The starting design was a 93-residue helical minibinder that lay with its third and fourth helices against a Hedgehog/Intein (Hint) domain-containing protein from Jannaschia.

Target sequence, possibly one domain of the full protein: MPLSEIKIDDEVFVSEGTVGVGAVRQVTPRELTIYIEGYGDIAIGPDHIASAHDGKVVVKPETLPGAIQAHLEHVHDGEYRRPSDT

Starting binder: SREELKRRLVERGVGAAKELANVVKDPNSSEAEKEYWSNRVVDALREMAENGFSKEEYLAFRRKLSENAGSAYRYVLRAYRKYRFEREELARQ

The two are predicted to dock like this:
């Protein structure tokens, strides 16, 4: 699938209809750099991308390294639990 | 009340997301207009995250904002990246 439809800051997902897990940081002809929330940047190629359209990139999470898969299970844990009572 | 706060945040955030979608579609809109509305969406997200709502409530809200902004949500992610980076640094401390 062509990377040319993908733009910097497109939202990154592990499946359609879920909350995004990151954003595109760089696009080259052969690969993307994506930011994964709470983890950092990783480089992925076309083989790791399920679809890309309308400002959204869906990756194939089963093709990612195991450490990243484990992180994705908890990716949003830091977004909403900042205590407001101190 | 907490329910009233949630409704106000949802209404404000969704409204800002729709305005962002409109200005991004408009070829005459400035980058400042896109930044303004993206920052309004980020403000609503930050307030929801900081006011002790459940994980389910927060994630549903974030999903609704993305849906209402459509492809324009990339402007929210650009603005939100700074906020997320700061929270990630705090979490590591």
């Amino acid at each position: 699938m062509p990377l040319s439809e993908i733009k910097i800051d497109d939202e990154v997902f592990v499946s359609e209809g879920t909350v995004g897990v990151g954003a595109v940081r760089q696009v080259t002809p052969r690969e993307l750099t994506i930011y994964i929330e709470g983890y950092g940047d990783i480089a992925i190629g076309p083989d790791h991308i399920a679809s890309a359209h309308d400002g959204k990139v869906v990756v194939k999470p089963e093709t990612l390294p195991g450490a990243i898969q484990a992180h994705l299970e908890h990716v949003h844990d830091g977004e909403y639990r900042r205590p407001s009572d101190t | 009340s907490r329910e009233e706060l949630k409704r106000r945040l949802v209404e404000r955030g969704v409204g800002a997301a729709k305005e962002l979608a409109n200005v991004v579609k408009d070829p005459n809109s400035s980058e400042a207009e896109k930044e303004y509305w993206s920052n309004r969406v980020v403000d609503a997200l930050r307030e929801m995250a900081e006011n002790g709502f459940s994980k389910e409530e927060y994630l549903a809200f974030r999903r609704k904002l993305s849906e209402n902004a459509g492809s324009a949500y990339r402007y929210v992610l650009r603005a939100y990246r700074k906020y997320r980076f700061e929270r990630e640094e705090l979490a590591r401390q």

Every structure here was modelled, and every verdict on binding is a prediction from those models, not a measurement.

On binder helix 3, K55 formed a salt bridge with target D77, Y58 lay against target E79 and Y80, and L59 covered target V19 and H76. Binder R62 paired with target E37 and E79. On helix 4, binder R78 and R81 paired with target D9, and binder R84 with target E37. Much of the interface thus set basic side chains against an acidic surface.

The first mutant combined K55->F and R62->K, and it ranked lower than the start. It could not be placed reliably on the target. Phenylalanine cannot form the salt bridge to target D77, and lysine spans neighbouring acids less readily than arginine, so either change could have been responsible.

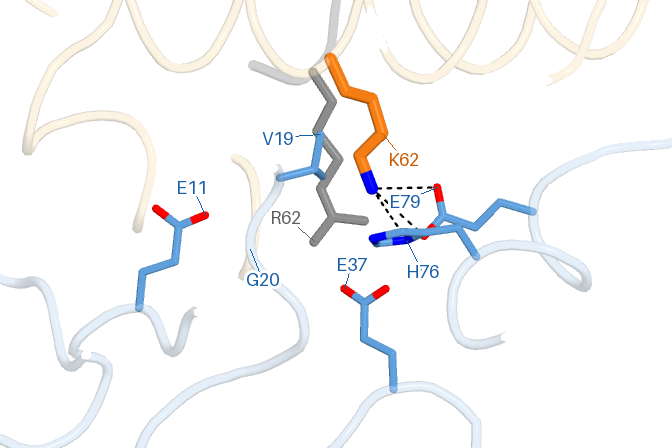
R62->K is shown near target V19, E37 and E79, with the old side chain in gray, the new one in orange and target residues in blue. These views use one predicted model apiece and draw its polar contacts as dashes; only those that persist from model to model count as bonds in the text.

F85->E, on helix 4, left the ranking about where it was. The phenylalanine had no lasting contact with the target, and the glutamate only grazed target Y35. Binder R63 gained packing against target G17 to no evident benefit, and the change was not kept.

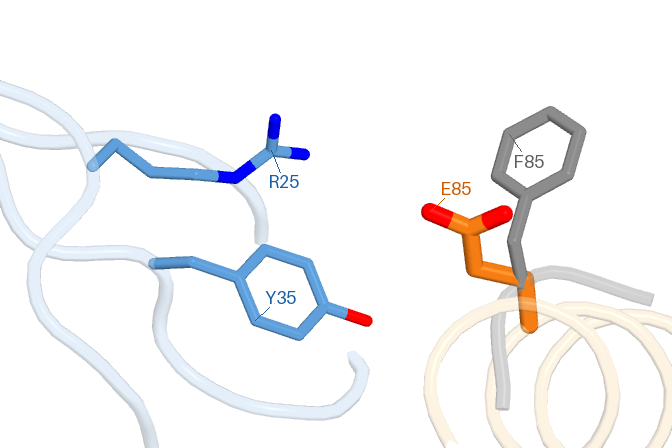
F85->E is shown with target R25 and Y35.

With E88->Q, the mutant scored about level with the start. Near the end of helix 4, E88 had hydrogen-bonded to target Y35 and the backbone of target G38, whereas glutamine held no steady contact. Binder R81 settled against target Y35, and binder S71 left target D54. The lost bonds appeared dispensable or compensated, and the start remained the best design so far.

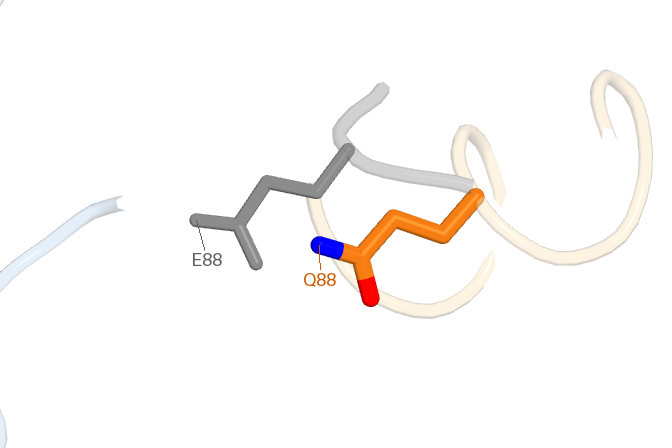
E88->Q is shown with the old binder laid onto the new pose.

Y58->L weakened the modelled interaction. The tyrosine had hydrogen-bonded to target E79 while lying against it and Y80, and the mutant had no dependable pose. Leucine is hydrophobic but lacks both the broad ring and the hydroxyl, so it probably fitted this loop less well.

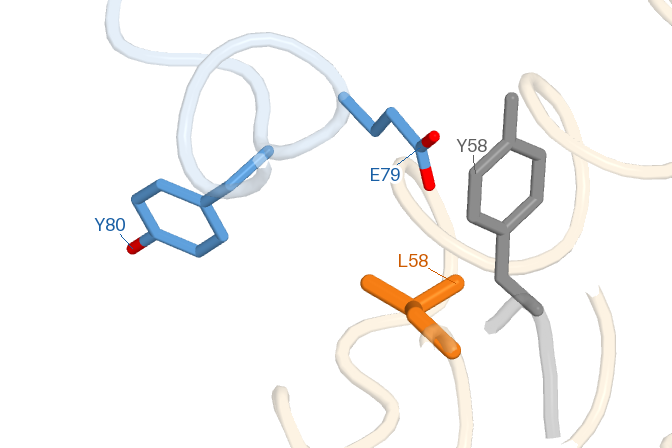
Y58->L is shown beside target E79 and Y80.

K55->E scored below the start. The lysine had paired with target D77 and rested on target Y80. The mutant's placement was uncertain, but reversing the charge plausibly turned attraction to D77 into repulsion.

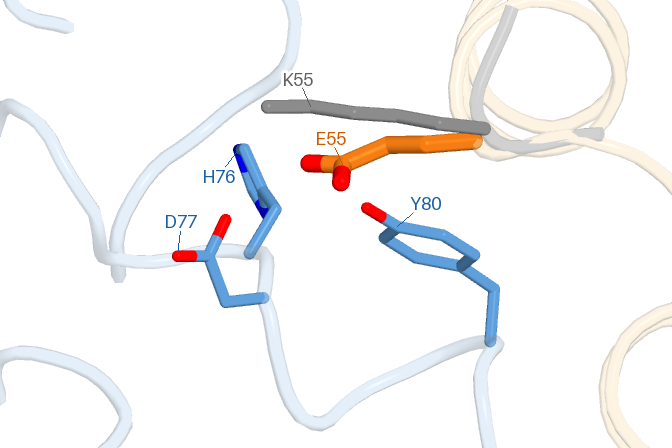
K55->E is laid onto the earlier pose, near target H76, D77 and Y80.

Together, L59->K and R87->A ranked lower, with no clear binding arrangement. The first put a charge where leucine had packed against target V19 and H76, and the second removed a helix 4 side chain that had hydrogen-bonded to the backbone of target G78. Their effects could not be separated.

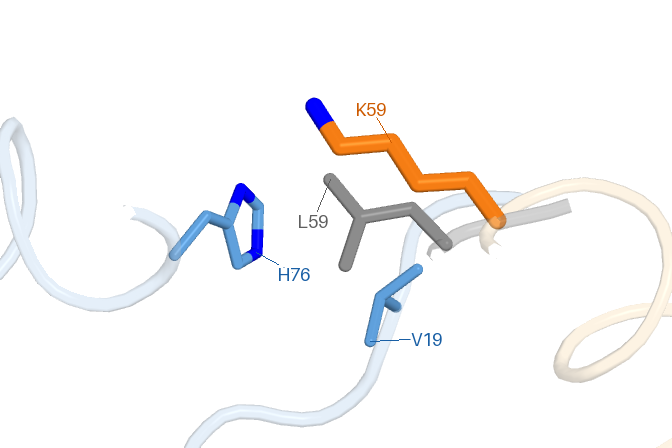
L59->K is shown with target V19 and H76.

Pairing K55->E with R87->Q gave a weaker modelled interaction than the start, and no trustworthy pose. Glutamine could in principle still donate a hydrogen bond to target G78. Since the charge reversal beside target D77 had already lowered the ranking alone, this mutant said little about position 87.

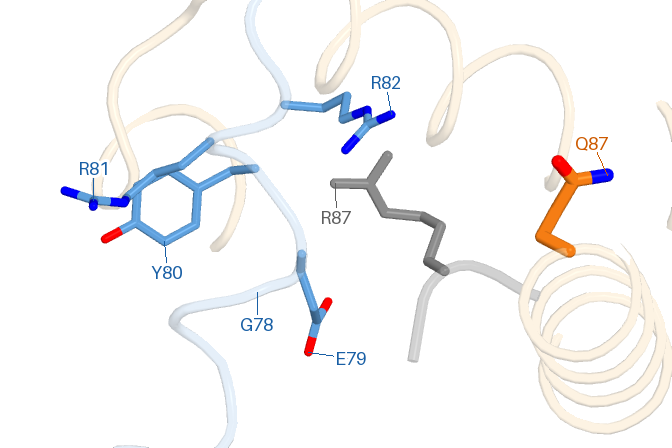
R87->Q is laid onto the earlier pose, beside target G78 through R82.

The R62->S mutant ranked below the start. Besides its salt bridges, the arginine had packed against target V19 and hydrogen-bonded to the backbone of target G20. No reliable pose emerged, but a short, neutral serine would be unlikely to reach across these partners.

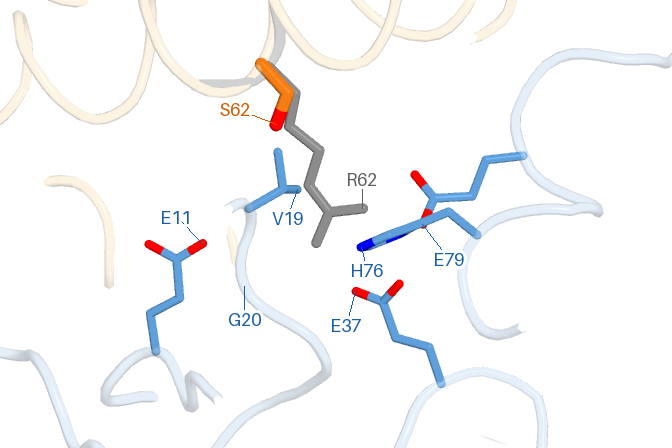
R62->S is laid onto the earlier pose, near target V19, G20, E37 and E79.

Y58->R scored below the start as well, and its position on the target was unresolved. Arginine might seem a natural partner for target E79, yet it did not make up for the tyrosine. Taken with the leucine result, this suggested a preference for an aromatic ring beside target E79 and Y80.

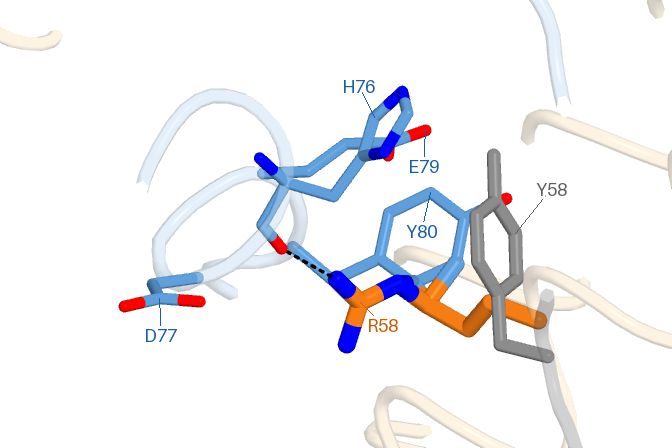
Y58->R is shown among target H76, D77, E79 and Y80.

With R62->L, the modelled interaction got weaker and no convincing pose was found. Leucine could suit target V19 but offers nothing to target E37 or E79, so hydrophobic packing alone was apparently not enough here.

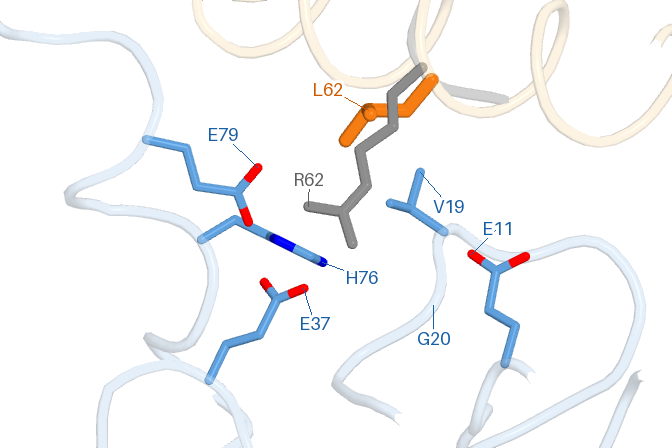
R62->L is laid onto the earlier pose, near target V19, E37 and E79.

R84->K with F85->E ranked far higher than the start and became the best design so far. Where R84 had formed a salt bridge with target E37, the lysine only brushed target Y35 and E37, and E85 had no stable partner. Salt bridges from binder R62 to target E37 and binder R78 to target D9 also disappeared, as did the hydrogen bond from binder E88 to target Y35. These losses did not explain the gain. Because F85->E alone had been neutral, the benefit probably came from K84 or from the combination, and both were carried forward.

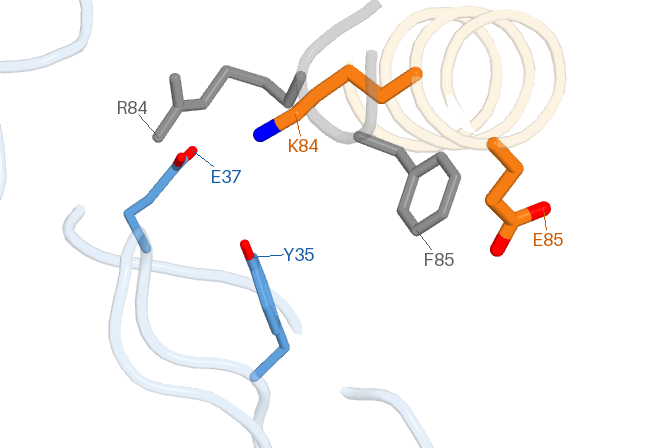
R84->K and F85->E are shown near target Y35 and E37, with the old binder laid onto the new pose.

Adding M48->A in helix 2 strengthened the modelled interaction, and the change was kept. Neither side chain had a steady hold on the target, but contacts moved elsewhere. Binder K55 gained packing against target H76, as did binder L77 against target D9, and binder R62 regained target E37. Binder A49 lost target Y80 and R81, and binder Y58 lost its hydrogen bond to target E79. The smaller residue may have acted indirectly, by letting the helices settle differently.

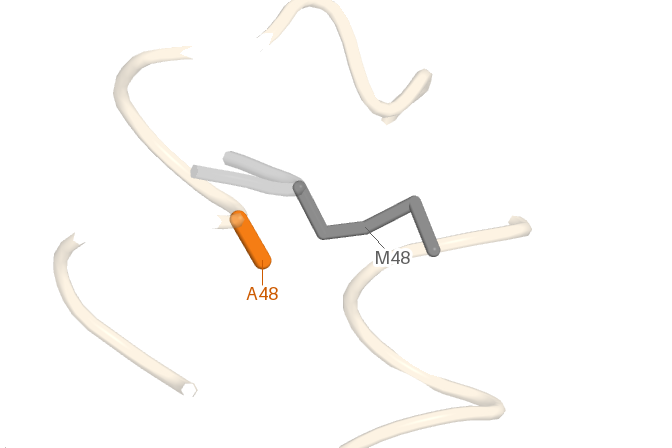
M48->A is shown with no target residue close enough to draw.

R62->M with L77->G scored far below the best design so far. Methionine packed against target V19 and H76 but gave up the arginine's polar bonds to target G20, E37 and E79. Glycine scarcely reached target E11, where leucine had lain across D9 and E11, and it may also have loosened helix 4. The binder shifted, losing the links from its S66 to target E11 and its R81 to target D9. Either change could have contributed.

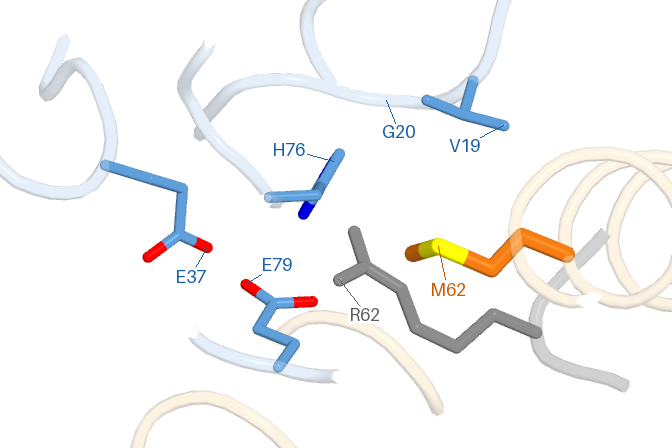
R62->M is shown with target V19, G20, E37, H76 and E79.

S71->T made the modelled interaction much weaker. This helix 4 serine had sat against target D54, which the threonine hardly touched. The pose moved, and although binder Y58 recovered its contacts with target E79 and Y80, binder K55 left target H76 and binder L77 left target D9. The branched side chain may have fitted poorly in a tight spot or disturbed the helix.

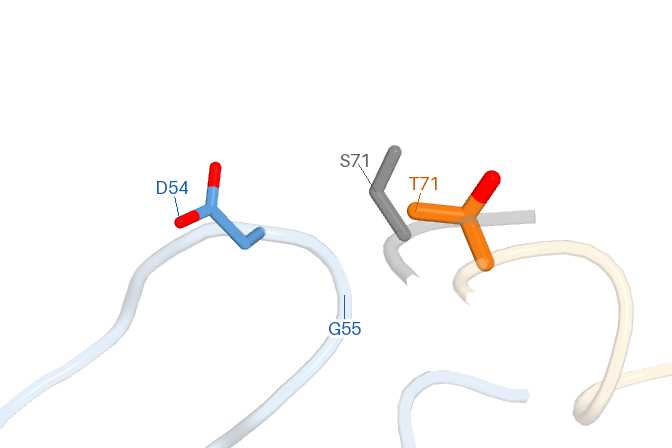
S71->T is shown beside target D54 and G55.

L20->Y, in binder helix 1, scored above the best design so far and was carried forward. Neither residue made lasting contact with the target, but the pose shifted. Binder A49 formed a backbone hydrogen bond with target R81, binder E50 made a salt bridge to that same arginine, and binder Y58 again hydrogen-bonded to target E79. In exchange, binder K55 lost target H76, and binder R62 lost its bonds to target G20 and E37. The tyrosine may have helped indirectly by bringing helix 2 against the target.

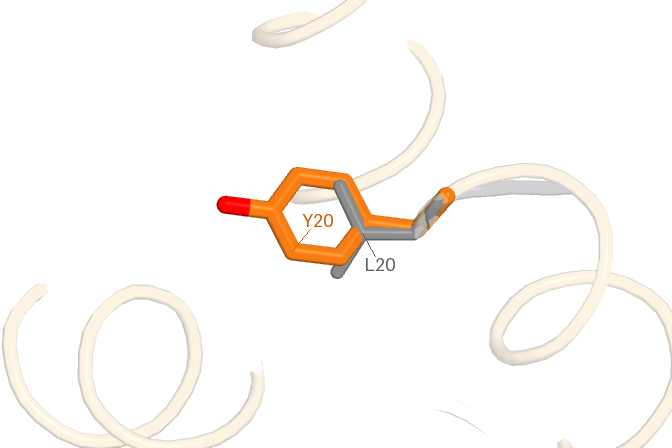
L20->Y is shown with the old binder laid onto the new pose.

A mutant carrying L59->S and K84->Y ranked far lower and had no credible pose. Serine removed the hydrophobic bulk that had covered target V19 and H76, while tyrosine put a large neutral ring in place of a positive charge near target E37. Both were plausible causes, and neither was tested alone.

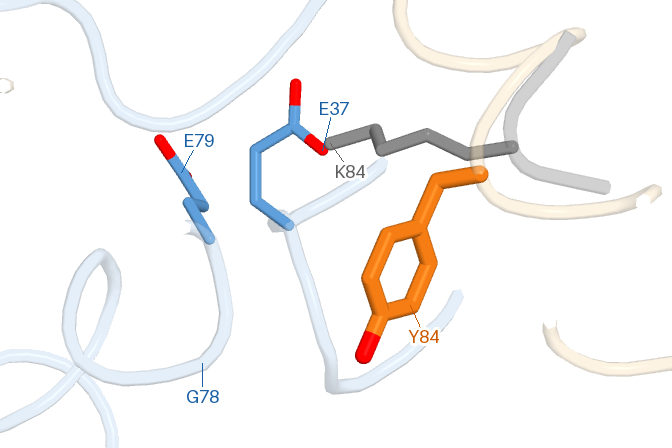
K84->Y is laid onto the earlier pose, near target E37, G78 and E79.

The best design overall carried L20->Y, M48->A, R84->K and F85->E. It ranked far above the start, and its interface was predicted with confidence.

Its sequence was: SREELKRRLVERGVGAAKEYANVVKDPNSSEAEKEYWSNRVVDALREAAENGFSKEEYLAFRRKLSENAGSAYRYVLRAYRKYKEEREELARQ

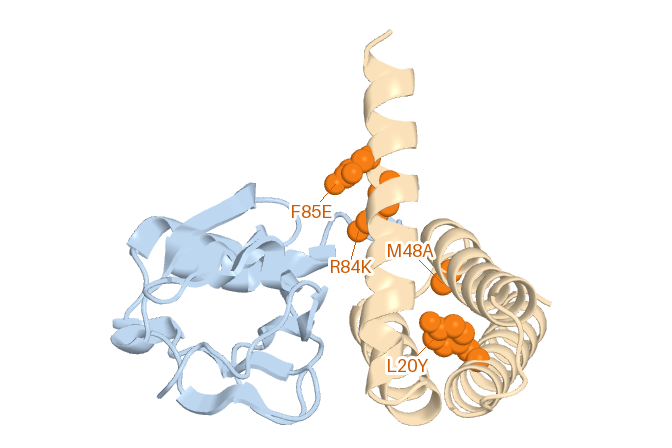
The whole complex is shown with the target in pale blue, the binder in pale orange and the side chains that differ from the start as orange spheres.

Against this target, the predictions favored a helix 3 with a positive K55 for target D77, an aromatic Y58 for target E79 and Y80, and a long, basic R62 for target V19 and E79. Every mutant that replaced R62 ranked lower, although its bonds to target G20 and E37 were absent from the best design. A hydrophobic L59 over target V19 and H76 also seemed preferred, as did binder L77 against target E11, but both were changed only in pairs.

Along helix 4, the favored design kept the small S71 and matched the target's charges: binder R74, R78 and R81 paired with target D10, D9 and E37 respectively, and binder E85 with target R25. Lysine was favored at 84 alongside E85, and binder Y20 and A48 appeared to help without steady target contact, while binder A49 and E50 engaged target R81. The predictions argued against an acid at 55, leucine or arginine at 58, uncharged residues at 62, and even the small step from serine to threonine at 71.